A tyrosine sits on a short helical stretch of the target, amid prolines and nonpolar side chains and not far along the chain from a loop carrying a pair of asparagines. The target is a nucleoside-diphosphate-sugar pyrophosphorylase from Nitrososphaerota, possibly one domain of it, and the binder was a 66-residue helical minibinder.

Target sequence: MEAVILAGGRGTRLRPITDYVPKPLVPVNNRPILEWQIGHLVRHDITKVVVCAGYMSEQITGFLEAADGLGADVQVSIEDEPLGTGGALRNAAKMLSGESFYVLNGDVITDMDLARLDKAETVAAIPLRTRFGVMSLDGSKVDEFREKGELSGVFMNAGVYRLSRGALDDMPERGDMERTVLPRYAKQGRLNNVRFDGALWHSIDSFKDLEECARAVAK

Starting binder sequence: SRRARILFFIYRTFKLFEKRREAEGLSSEEALEELKKLFEALARRLDPSLQKEVRKIYNYFARKLR

All structures and all gains or losses in binding were computed, and none was checked by experiment. Each candidate was compared with the parent, the best design up to that point. In a change such as R5K, the number is always a binder position.

## Candidate 1: R5K

The first change exchanged one positive side chain for another in the binder's first helix. R5 had no assignable contacts, since the starting design lacked a reliable placement on the target. The candidate ranked worse and was dropped. It was no more reliably placed, leaving no interface to explain the difference.

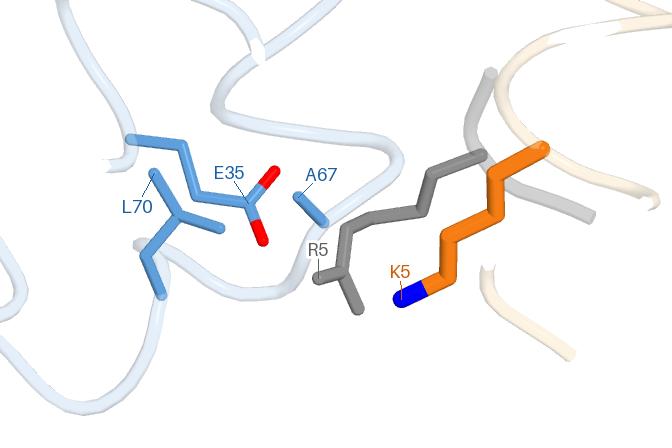
R5K near target E35, A67 and L70, with the old side chain gray, the new one orange and target residues blue. These views use one predicted model apiece and draw its polar contacts as dashes; some don't hold up in repeat predictions, and the text doesn't count them.

## Candidate 2: F17Y

F17Y added a hydroxyl to a first-helix ring whose partners were likewise unknown. It underperformed in silico, and the starting design remained the parent. The binding mode was still uncertain, so no structural reason could be given.

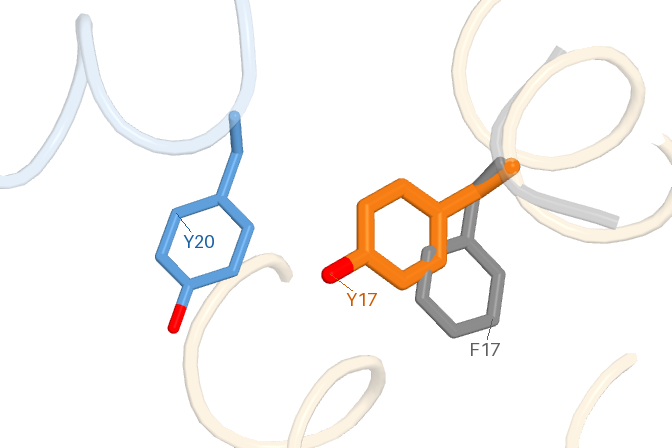
F17Y and target Y20, with the two binders overlaid.

## Candidate 3: R45S

At the end of the second helix, a long, charged arginine with no established contacts became a small serine. This candidate ranked far better and became the parent.

A well-defined complex now appeared, with S45 against target P27 and its backbone hydrogen-bonded to that of target N29. Such pairing requires the chains to come very close, which the arginine had probably obstructed.

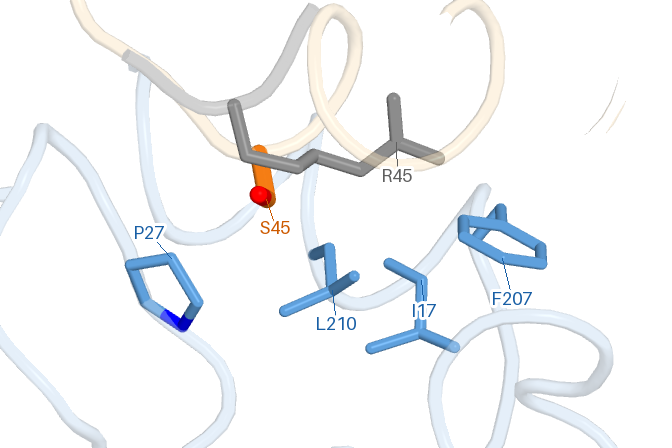
R45S among target I17, P27, F207 and L210.

## Candidate 4: A41G

The methyl group of A41, in the second helix, nestled against target P16, I17 and F207, and A41G removed it. The result ranked worse and was not kept.

Glycine only grazed I17 and F207. Binder R44 gained contact with target E211, while binder D47 lost its salt bridge to target K219. The methyl probably filled a small hydrophobic hollow, and glycine also tends to destabilize helices.

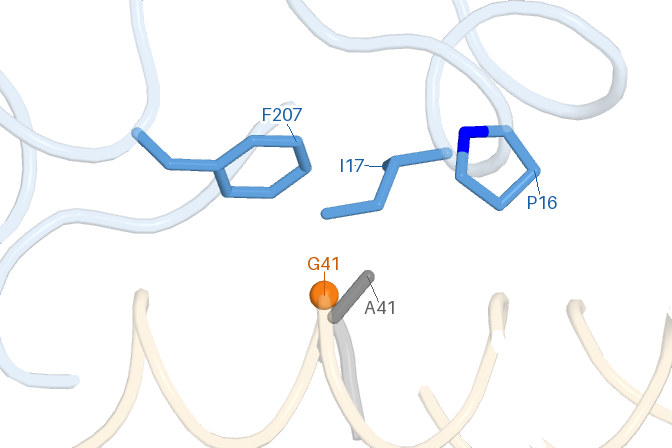
A41G with target P16, I17 and F207.

## Candidate 5: A41Y

A41Y put a large aromatic ring at the same spot, where alanine met target P16, I17 and F207. The candidate underperformed the parent by a wide margin in silico, and the complex lost its defined arrangement. Taken with the glycine result, this suggested room for a methyl group but not for a ring.

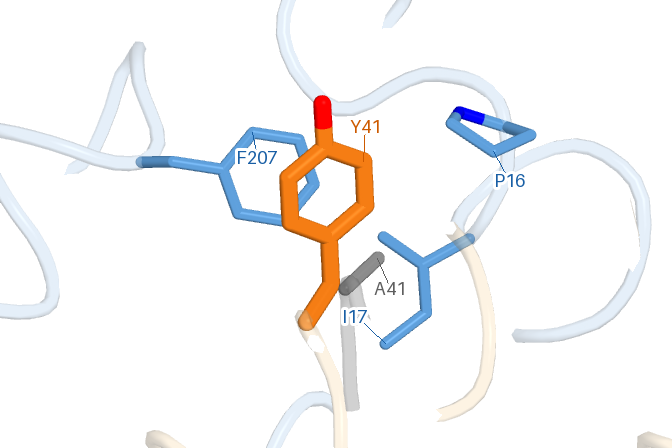
A41Y with target P16, I17 and F207.

## Candidate 6: F17Y

F17Y was next made in the parent carrying S45, where F17 lay against target Y20. It ranked worse, and phenylalanine stayed.

The tyrosine still touched Y20, but its hydroxyl gained no hydrogen bond to the target, and binder R2 lost its packing on target R31. An unpaired polar group may have been a cost, though the contacts did not settle the matter.

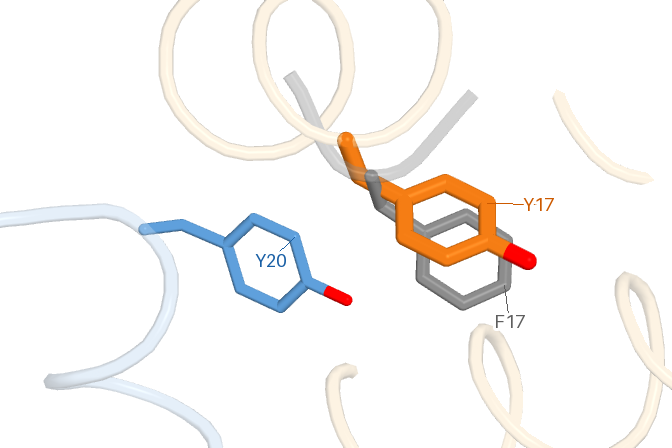
F17Y beside target Y20.

## Candidate 7: R12Y

R12 reached from the first helix to hydrogen-bond with target Q59, and this change replaced it with tyrosine. In silico, the parent outperformed the candidate. Y12 found no lasting partner on the target, probably because a rigid ring could not reproduce the reach of arginine's flexible, hydrogen-bonding side chain.

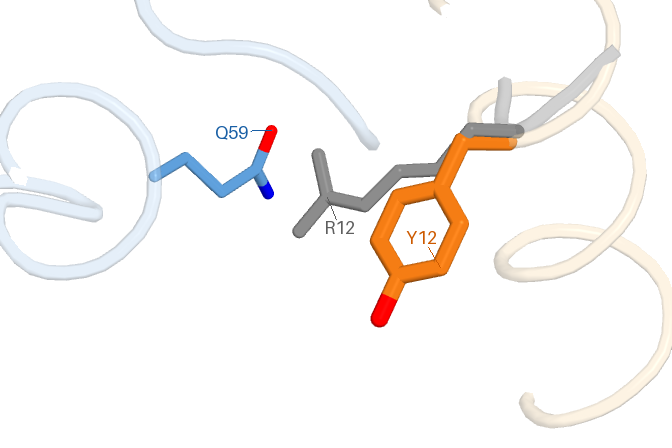
R12Y near target Q59.

## Candidate 8: I6R+L42Y+L46Q+P48T

Binder I6 and L46, the latter in the loop after the second helix, both rested on target P27 and N30. L42 touched target I17, and P48 skimmed target K219. Changing all four gave a candidate that ranked far worse and was discarded.

No dependable binding mode remained. Putting charged or polar groups into nonpolar contacts was a plausible cause, but no single change could be blamed.

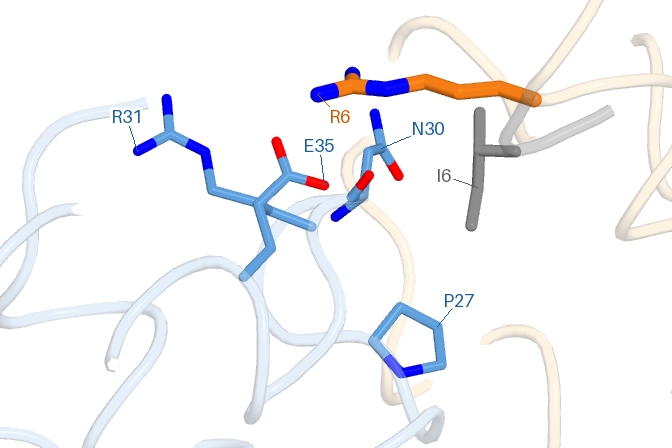
I6R in an overlay with the parent, showing target P27, N30, R31 and E35.

## Candidate 9: R20D+L42W+S49Y+L50N

In the parent, R20 leaned on target Y20 and L42 on target I17. In the third helix, L50 packed against target N30, which S49 only brushed. The combination underperformed heavily in silico and was set aside.

Its position on the target could not be resolved. Tryptophan may have crowded I17, and the shorter R20D or more polar L50N may have cost packing, but these effects were not separated.

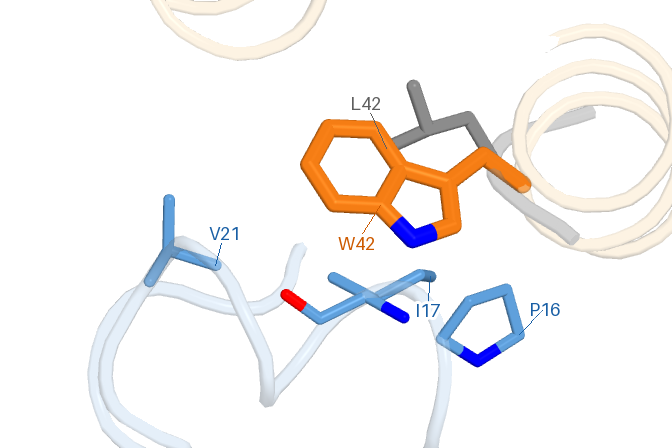
L42W in an overlay with the parent, showing target P16, I17 and V21.

## Candidate 10: I6V

I6V trimmed one carbon from the first-helix side chain that touched target P27 and N30. The trimmed design ranked worse, so isoleucine remained. Valine kept N30 but no longer reached P27, suggesting that this position needed enough nonpolar length to cover the proline.

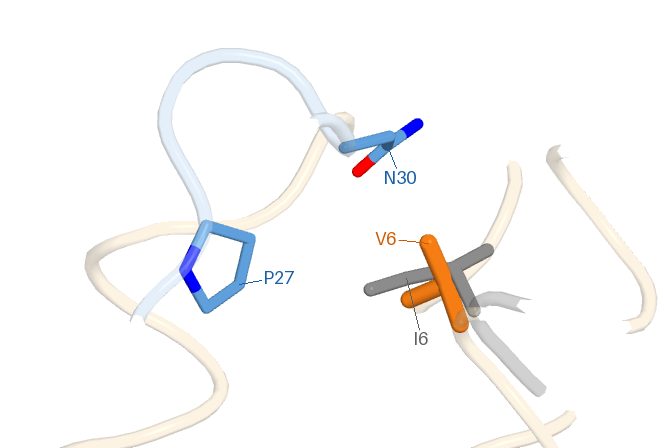
I6V with target P27 and N30.

## Candidate 11: D47L

Loop residue D47 formed a salt bridge with target K219 and used its backbone to hydrogen-bond to target N30. Replacing it with leucine removed the charge. The candidate outperformed the parent by a large margin in silico and took its place.

L47 kept the backbone bond and packed against target N29, N30 and K219. Binder S45 also gained a backbone-to-backbone bond with N30 and contact with target L210. An exposed salt bridge is often worth little because water competes for both charges, and leucine probably offered more by seating the loop snugly.

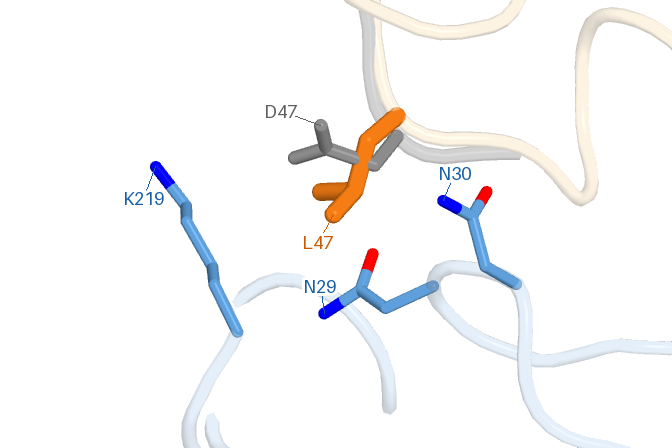
D47L with target N29, N30 and K219.

## Candidate 12: L38K+R44D+S45V+L47D

In the second helix, L38 covered target P16, I17 and Y20, while R44 touched target F207 and formed a salt bridge with target E211. S45 and L47 held the target's N29 and N30. With all four changed, the design ranked far worse and was dropped.

The model no longer placed it with confidence. L47D undid the previous gain, R44D put an acid near E211, L38K brought charge to a hydrophobic patch, and S45V added branching at a close approach. Any of these could have contributed.

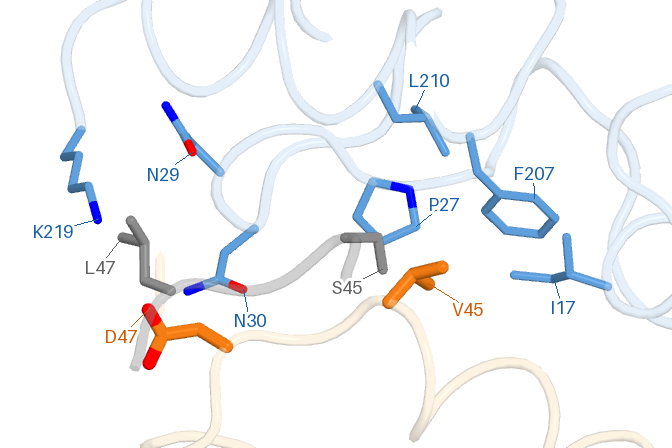
S45V+L47D with target I17, P27, N29, N30, F207, L210 and K219.

## Candidate 13: I6M+F39Y+L46F+S49D

Binder I6 and L46 shared target P27 and N30, whereas F39 and S49 had no persistent contact with the target. This set ranked better, and all four changes were carried forward.

M6 kept both contacts and extended to target P32. F46 retained leucine's partners, D49 hydrogen-bonded to N30, and Y39 stayed off the target. Binder S45 gained a hydrogen bond to the P27 backbone but lost L210, and binder L38 lost I17. Fuller coverage of the target loop probably helped, although no change could be credited alone.

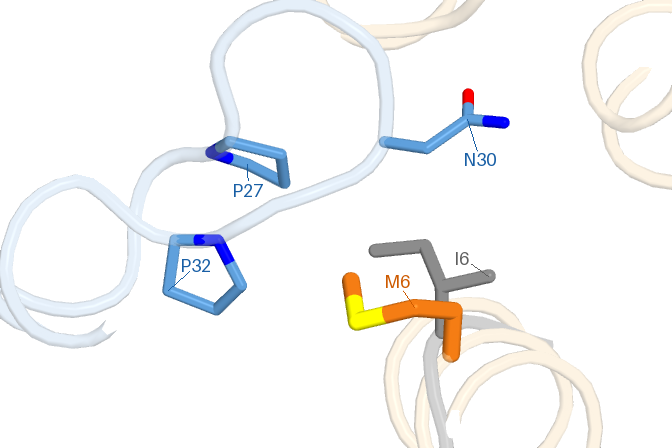
I6M with target P27, N30 and P32.

## Candidate 14: R2K

Near the start of the first helix, R2 formed a salt bridge with target E35 and packed on the like-charged target R31. With lysine there, the candidate ranked about level with the parent, which was retained. K2 lost the bridge and the packing while staying near R31, so those contacts apparently added little net benefit.

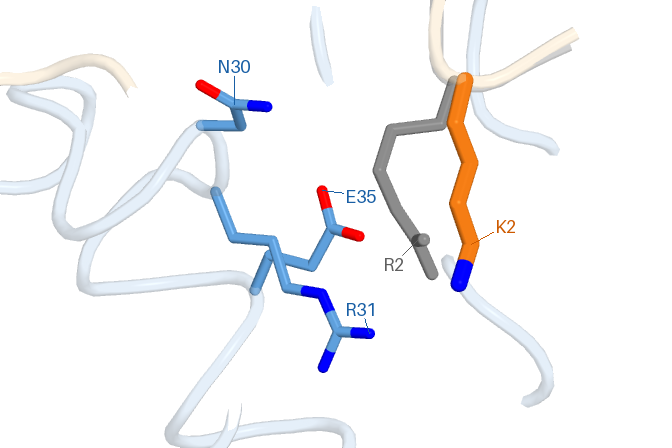
R2K near target N30, R31 and E35.

## Candidate 15: F9H+R12Y+R44N+L50V

Binder F9, in the first helix, sat on target V21, L25 and P27. R12 bonded to target Q59, R44 engaged target F207 and E211, and L50 touched target N30. The altered design underperformed in silico and was not adopted.

H9 left the hydrophobic patch and merely grazed Q59, Y12 and N44 had no stable partners, and V50 kept N30. New packing of binder R2 on target E35 and binder R5 on target F63 evidently did not compensate. Only R12Y had been shown to be unfavorable by itself.

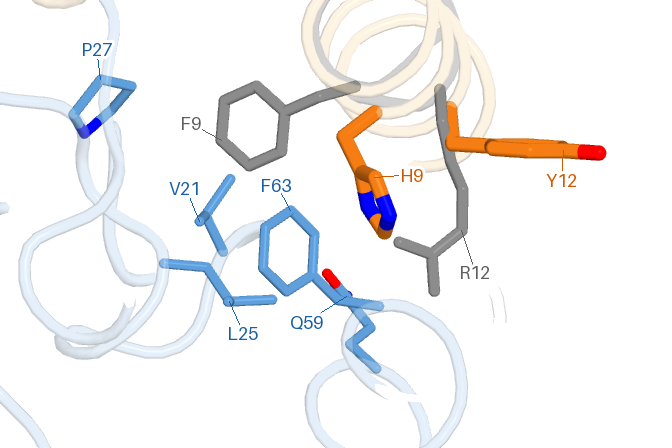
F9H+R12Y with target V21, L25, P27, Q59 and F63.

## Candidate 16: F9L+R12Q+F17H+L47S

These changes replaced F9 on target V21, L25 and P27, R12 at target Q59, F17 on target Y20, and L47 on target N29, N30 and K219. The candidate ranked worse, and the parent stood.

L9 reached only L25, Q12 lost Q59, and H17 still met Y20. S47 kept the backbone bond and added another hydrogen bond to N30, but gave up leucine's packing, while binder D49 lost its bond to N30. Reduced nonpolar coverage was a likely shared cause.

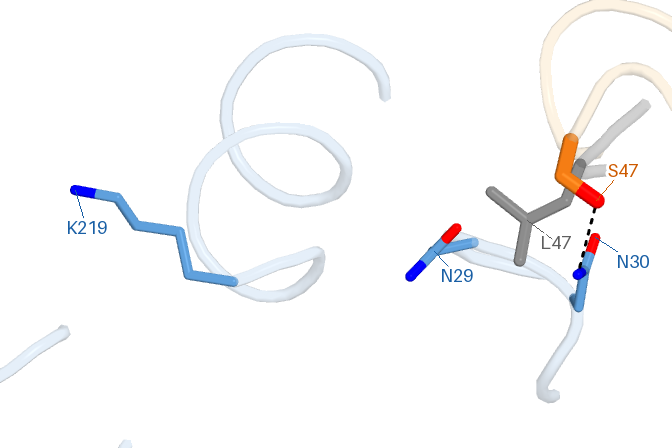
L47S with target N29, N30 and K219.

## What this target wants

The best design was candidate 13, which differed from the start by I6M+F39Y+R45S+L46F+D47L+S49D. It ranked far better than the start and had a confidently modelled interface.

Final binder sequence: SRRARMLFFIYRTFKLFEKRREAEGLSSEEALEELKKLYEALARSFLPDLQKEVRKIYNYFARKLR

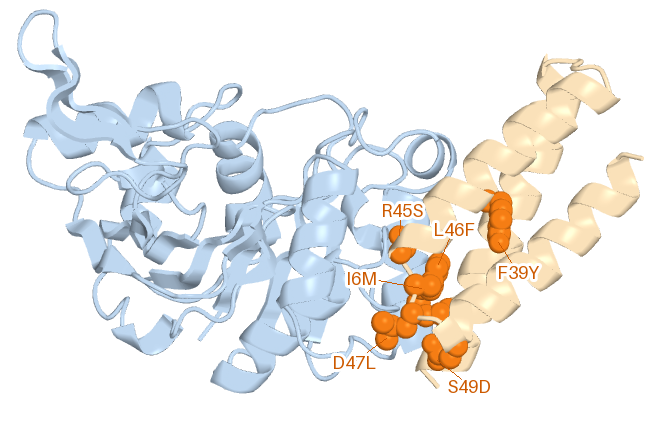
The final complex, with the target pale blue, the binder pale orange and side chains that differ from the start as orange spheres.

The predictions favored a close fit to the target loop from P27 to P32. The clearest gains came from a small serine at binder position 45, which allowed backbone pairing, and leucine in place of aspartate at 47. Binder M6, F46 and L50 packed around them, and D49 added a hydrogen bond to N30.

On the neighboring nonpolar surface, the models favored alanine at binder position 41 and phenylalanine at 17. F9, L38 and L42 also covered this surface, though they were changed only in combinations. Among the binder's arginines, R12 was worth keeping for target Q59, R44 and R5 paired with target E211 and E35, and R2 tolerated lysine.

The predictions argued against arginine at 45, glycine or a large ring at 41, a shortened side chain at 6, and tyrosine at 12 or 17. Less directly, they discouraged trading the binder's hydrophobic contacts for charged or polar groups.